# Editing a minibinder against bacterial inosine 5'-monophosphate dehydrogenase

Target sequence: MRVKMTLEDVLQGKTKGGVVTADESTLMREAVKMMATNNFGALVITSEGRPAGIVTERDVLRQAAQGEGFLNKPVSEVMTRDIVVGRFSDDVEVAKRVMTDKRFRHMPIMQKGKLVGIVSIGDVVRSQLMTIEAEATYLRDYIRGEYG

Starting binder sequence: EELSDEERKERAVNALERIYERNGIEFTDRDRKAFEKLYETYGDDADAFIRAVLRYIYMKLEAEETDEDLDEYGDEDFFEGAAEAAEEYLARQ

Co-folded model of the target and the binder:
Amino acid sequence: MRVKMTLEDVLQGKTKGGVVTADESTLMREAVKMMATNNFGALVITSEGRPAGIVTERDVLRQAAQGEGFLNKPVSEVMTRDIVVGRFSDDVEVAKRVMTDKRFRHMPIMQKGKLVGIVSIGDVVRSQLMTIEAEATYLRDYIRGEYG
Amino acid sequence: EELSDEERKERAVNALERIYERNGIEFTDRDRKAFEKLYETYGDDADAFIRAVLRYIYMKLEAEETDEDLDEYGDEDFFEGAAEAAEEYLARQ
Repeated sequence: MRVKMTLEDVLQGKTKGGVVTADESTLMREAVKMMATNNFGALVITSEGRPAGIVTERDVLRQAAQGEGFLNKPVSEVMTRDIVVGRFSDDVEVAKRVMTDKRFRHMPIMQKGKLVGIVSIGDVVRSQLMTIEAEATYLRDYIRGEYG
Repeated sequence: EELSDEERKERAVNALERIYERNGIEFTDRDRKAFEKLYETYGDDADAFIRAVLRYIYMKLEAEETDEDLDEYGDEDFFEGAAEAAEEYLARQ
């Protein structure tokens, strides 16, 4: 029986920043500041303390392409409401497939009813690279040596 | 029982396909062609080949992270770019 990499493992490999959220009435200008100040690619939006949506840098770029008026909108008008949350015990490969199939790049992680982090597709990919590097050493079996 | 170069290349590329599968990465015809070219270029030097393979995989996965569309490259141009990037990486500019 093999132990699969979990979302907890991915989160433990990230920089240990706190989780920052914004209420759904927060204006986009403030959300952008929060994302820029904290180097977040995504911001979880709450309504009455519960996850209600997510705003990403990609969402900001799409809004900005239409002008600066979006900065006066509340995040609730911009956010993606159809979010999928993950748990510490979730299999990384399954989570990646869900992100790819549903075409979202950030998954909030909940543990015991609390938001404990955000996993991006990039975080998953970097975890896969580490595994692939370890496995690539087997390729030596197929190389002809020629040092003599 | 010694294998031909073509047999060794095929086994190396099939091993890479299995690595992709274990890691949940779709192995495409583009990937296969790229790895075949890398083997043809570096397949008598294990360190060079492995570095080139890891660089190619890194570039592919980095493009997914940045939302770059790999379809923007032609198949032939992509393979040339991957080989050039691998050589530049190994030269450690």

All structures and effects here are computed predictions, and none has been confirmed by experiment.

## Along the target's C-terminal helix

Problem: How does a mutant of the starting binder fare with I19Y in helix 1 and G43L in a loop?

Solution: The pair is predicted to be damaging, and no reliable complex forms. Binder I19 originally rests against target I132 and E135, while G43 only grazes target I143. Tyrosine may be too bulky for that spot, or the loop may need glycine's flexibility.

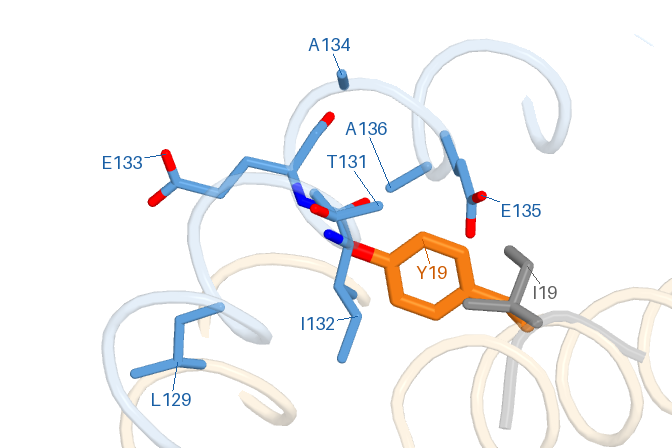
I19Y is laid onto the earlier pose near target I132 and E135, with the old side chain gray, the new one orange and target residues blue. Throughout, dashed lines are the polar contacts of just the one model drawn; some don't hold up in repeat predictions, and the text doesn't count them.

Problem: What follows from F49Y and L54F in helix 3, together with the loop edit D67S?

Solution: This mutant is predicted to be damaging, with no dependable pose. In the starting binder, F49 lies against target I143, L54 meets target I132, E133 and A136, and D67 has no stable partner. An added hydroxyl or a larger ring could disturb this close nonpolar fit, though the edits cannot be judged separately.

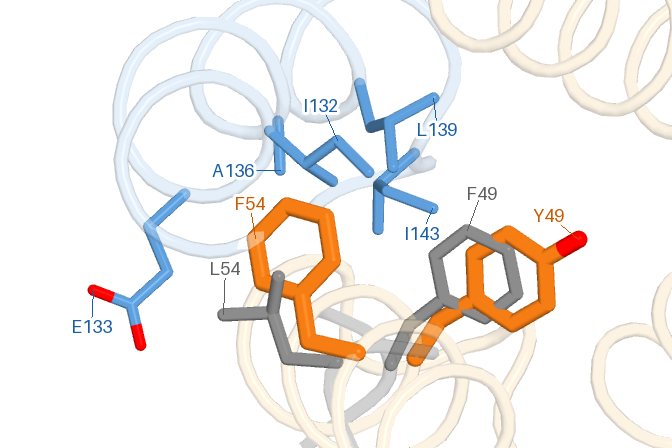
L54F and F49Y are laid onto the earlier pose beside target I132, A136 and I143.

Problem: What do R8K and A15L do in helix 1?

Solution: They are predicted to be tolerated, and the starting binder stays the best design so far. Position 8 holds no lasting contact either way. Binder A15 only brushes target L139, whereas leucine reaches both L139 and Y142. There seems to be room here, but filling it brings no evident gain.

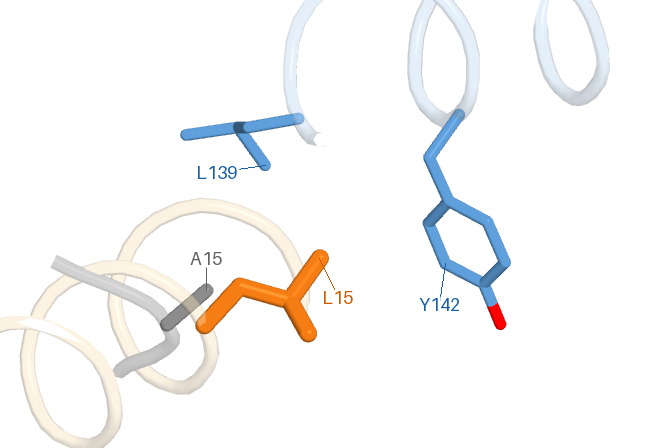
A15L is shown with target L139 and Y142.

## The binder's ends and helix 3

Problem: How does the binder respond to E1S and S4T at its N terminus, plus A82G in helix 4?

Solution: The combination is predicted to be advantageous and becomes the best design so far. None of these positions holds onto the target before or after. However, the pose shifts, and binder Y89 now lies against target D90 and V94 and hydrogen-bonds to D90. The benefit is probably indirect, and its source among the edits is unclear.

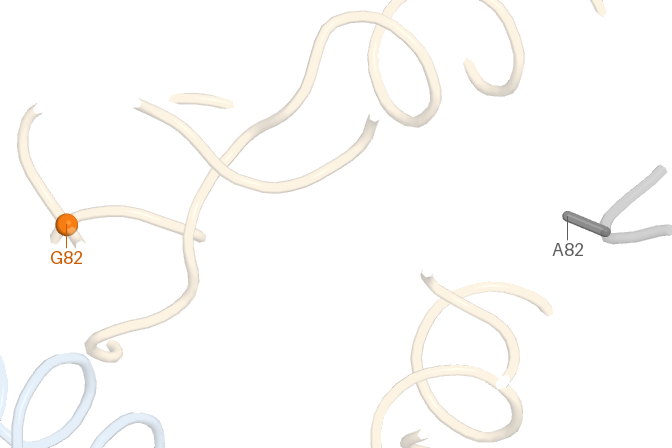
A82G is shown with the old binder laid onto the new pose and no target residue close enough to draw.

Problem: What is the effect of L61M in helix 3 with the loop edits D44A and Q93N?

Solution: These edits are predicted to be tolerated and are not kept. Methionine covers the same target residues as leucine, V125, Q128 and L129, as suits a similarly sized nonpolar chain. Position 44 loses a faint touch on target Y147. The shorter N93 gives up contact with target V84 and V85, including a hydrogen bond to the V85 backbone, and binder Y89 leaves target D90 and M107. Those contacts appear dispensable here.

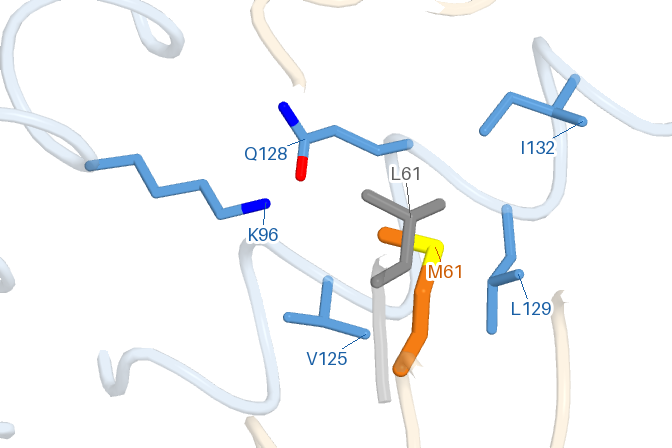
L61M is shown among target V125, Q128 and L129.

## Helix 1 and the neighboring loops

Problem: What happens with N23F in helix 1 and A46D in helix 3?

Solution: The prediction is strongly damaging, with no credible pose. Binder N23 sits against target M5, T131 and I132, with hydrogen bonds to E135 and, through backbone, Q128. A phenyl ring cannot supply side-chain hydrogen bonds. Meanwhile, aspartate puts a charge where binder A46 meets nonpolar target I143. Either change could be responsible.

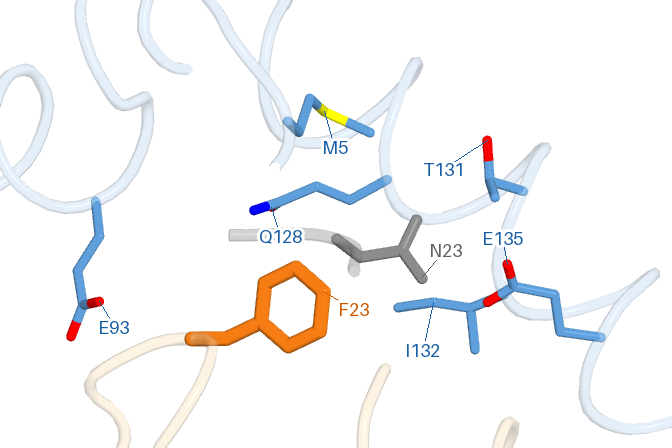
N23F is laid onto the earlier pose near target Q128, T131, I132 and E135.

Problem: How does a mutant with R11L in helix 1 and the loop edit D44Y compare?

Solution: It is predicted to be tolerated, so the best design so far stands. Binder R11 skims target Y142 and E146, while leucine settles against the Y142 ring. Y44 finds no stable partner in place of the light touch on target Y147, and binder L90 loses target V98. Small gains and losses may cancel.

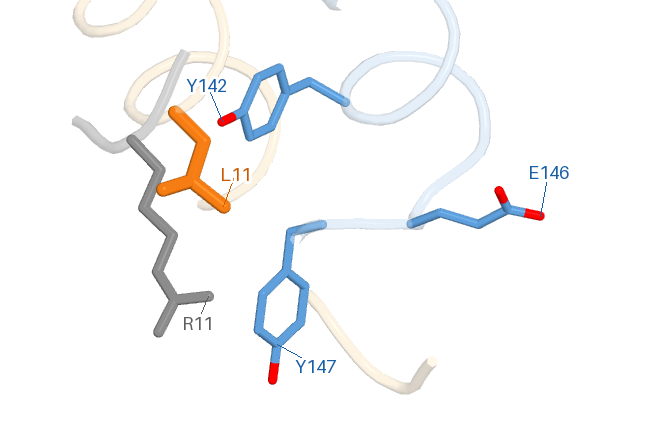
R11L is shown with target Y142, E146 and Y147.

Problem: What comes of D47Q in helix 3 with the loop edits G24F and L70Y?

Solution: Together they are predicted to be damaging. Neutral glutamine loses the salt bridges from binder D47 to target R140 and R144. F24 leans on target E93, where glycine only skirted several residues, and position 70 remains unengaged. The pose shifts: binder A15, Y39 and A46 gain contacts, but R22, N23 and I25 lose theirs with target M5, T131 and Q128, respectively. Lost charge pairing and a displaced loop are both plausible causes.

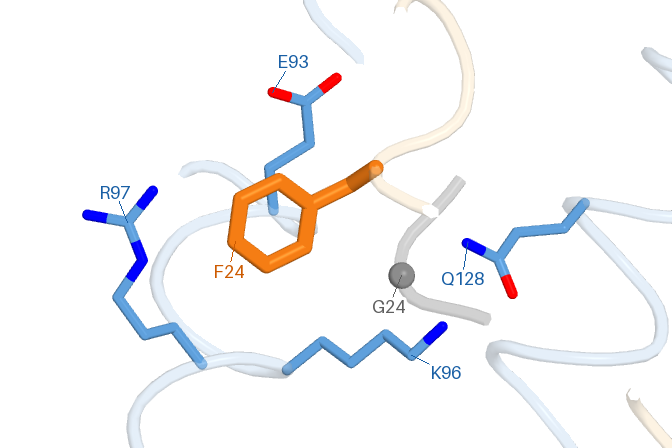
G24F is shown near target E93, K96 and Q128, with the old binder laid onto the new pose.

Problem: How do L16Y in helix 1 and the loop edit G24V affect the design?

Solution: They are predicted to be severely damaging, leaving no trustworthy pose. Binder L16 normally lies on target L139, where tyrosine may not fit. Binder G24 passes close to target M5, V92, E93, K96 and Q128. The results with both valine and phenylalanine suggest little room for a side chain, although neither is tested alone.

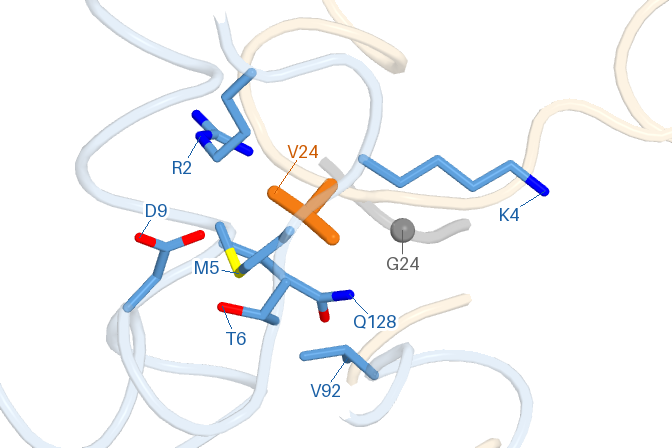
G24V is laid onto the earlier pose near target M5, V92 and Q128.

## Around the rim of the interface

Problem: What does pairing I19H in helix 1 with Y89S in helix 4 do?

Solution: This pairing is predicted to be highly damaging, and the complex can no longer be placed with confidence. Serine is too small to replace binder Y89, which covers target D90, V94, V98 and M107 and hydrogen-bonds to D90 and the V85 backbone. Histidine, like tyrosine earlier, puts a polar ring where binder I19 meets target I132 and E135. Both edits may contribute.

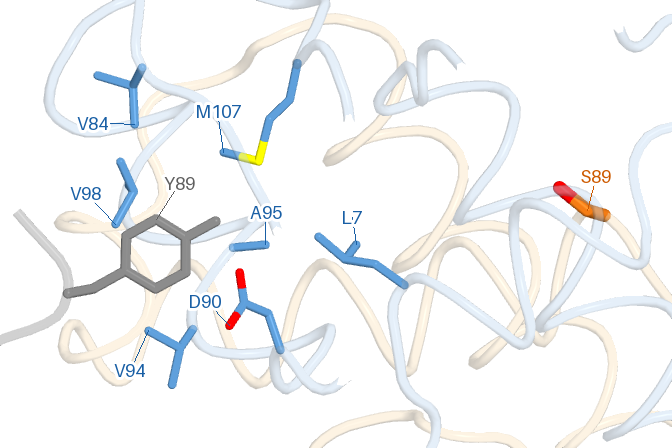
Y89S is laid onto the earlier pose near target D90, V94, V98 and M107.

Problem: What results from Y39W in helix 2 and the loop edit Y73E?

Solution: The mutant is predicted to be advantageous and is now the best design so far. Binder Y39 has no lasting contact, but the larger tryptophan reaches target I143. Position 73 stays off the target, and binder R92 loses target R87. Added nonpolar contact is a likely explanation, though an indirect effect of E73 remains possible.

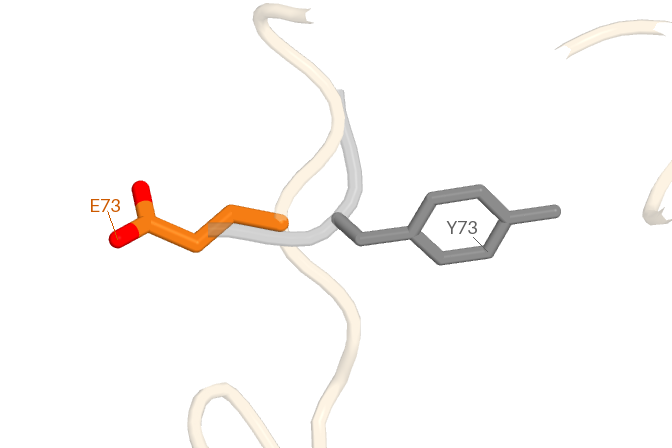
Y73E is shown with no target residue near enough to draw.

Problem: How does the binder fare with E21Q, T66I and L90R, in helices 1, 3 and 4?

Solution: The set is predicted to be tolerated and is not carried forward. Position 21 still only grazes target K4, and now V3. I66 loses a backbone hydrogen bond to target R105, and R90 abandons leucine's contacts with target V84, V98 and K102. As the pose shifts, binder R22 meets target M1 and binder N23 hydrogen-bonds to target R2, perhaps compensating.

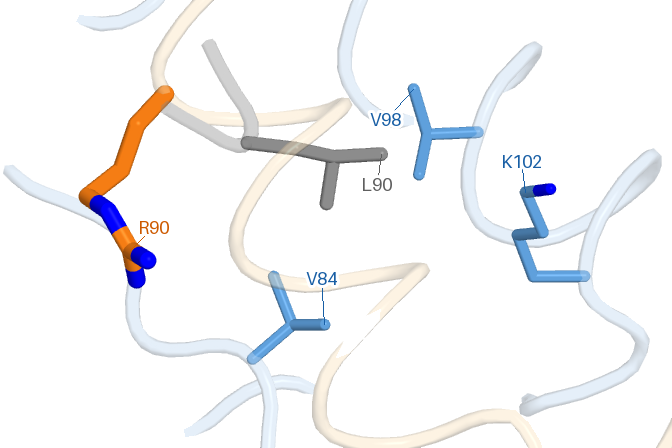
L90R is shown with target V84, V98 and K102.

Problem: What is the result of R8M in helix 1 with the loop edit I25V?

Solution: An advantageous effect is predicted, making this the best design so far. Methionine lies against target Y142, which neither arginine nor lysine engaged from this position. The smaller V25 eases off target Q128, and binder G24 gains a backbone hydrogen bond to it, while binder E65 loses a salt bridge to target R126. Nonpolar contact, a better-seated loop or both could explain the gain.

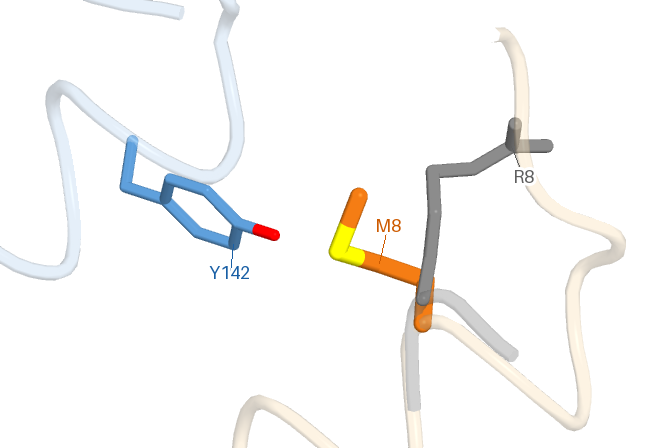
R8M is shown beside target Y142.

Problem: What do R11M in helix 1 and E64W in helix 3 bring?

Solution: They are predicted to be advantageous, and the mutant takes over as the best design so far. Tryptophan trades a salt bridge with target K96 for broad contact with K96, I121, V124 and V125, plus a hydrogen bond to T100. Binder L61 also gains target Q128. M11 replaces arginine's hydrogen bond to target Y142 with nonpolar contact, as binder M8 leaves that ring. Since R11L came in a neutral mutant, W64 is the likelier contributor, but it is not tested alone.

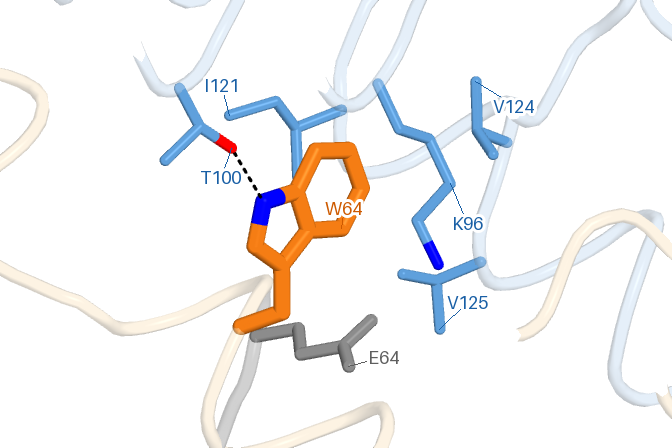
E64W is shown among target K96, T100, I121, V124 and V125.

Problem: What follows from F49M in helix 3 with the loop edits E68A and E72A?

Solution: The mutant is predicted to be very damaging and is set aside. M49 still touches target I143, position 68 has no partner either way, and A72 loses only glancing contact with target R58 and R103. Binder A12 gains target Y142, but binder M8, A15 and A46 lose target Y147, L139 and R144, respectively. Phenylalanine may brace this end of the binder, though the contacts hardly explain so large a drop.

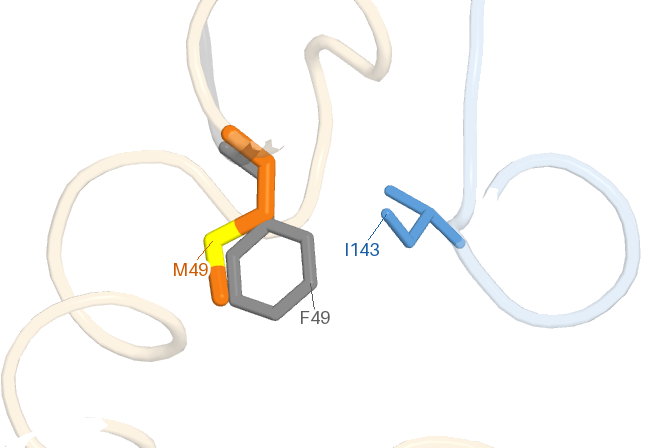
F49M is shown beside target I143.

## The whole interface

The best design overall carries E1S, S4T, R8M, R11M, I25V, Y39W, E64W, Y73E and A82G. It is predicted to be far better than the start, with a confidently modelled interface.

Final binder sequence: SELTDEEMKEMAVNALERIYERNGVEFTDRDRKAFEKLWETYGDDADAFIRAVLRYIYMKLEAWETDEDLDEEGDEDFFEGGAEAAEEYLARQ

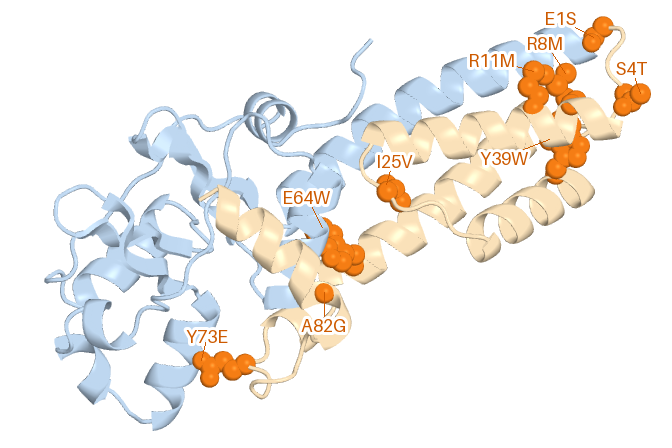
The final complex has the target in pale blue, the binder in pale orange and the changed side chains as orange spheres.

The predictions favor nonpolar cover along the target's C-terminal helix, with binder L16, I19, I50, L54 and I57 over target I132, A136 and L139. Binder M8, M11, W39, A46 and F49 extend that cover to target Y142, I143 and Y147. Large aromatics suit two other patches: binder W64 at target I121, V124 and V125, and binder Y89 at target V94, V98 and M107.

Polar partners complete the modelled fit, with binder R22 and N23 at target E135 and acidic binder D47 at target R140 and R144. Binder positions 15, 44, 61 and 90 appear more forgiving.

Although the evidence comes from combined edits, the predictions favor avoiding rings at binder positions 16, 19, 23 and 54, side chains at G24 and G43, a charge at A46, loss of the D47 charge, and replacement of F49 or Y89.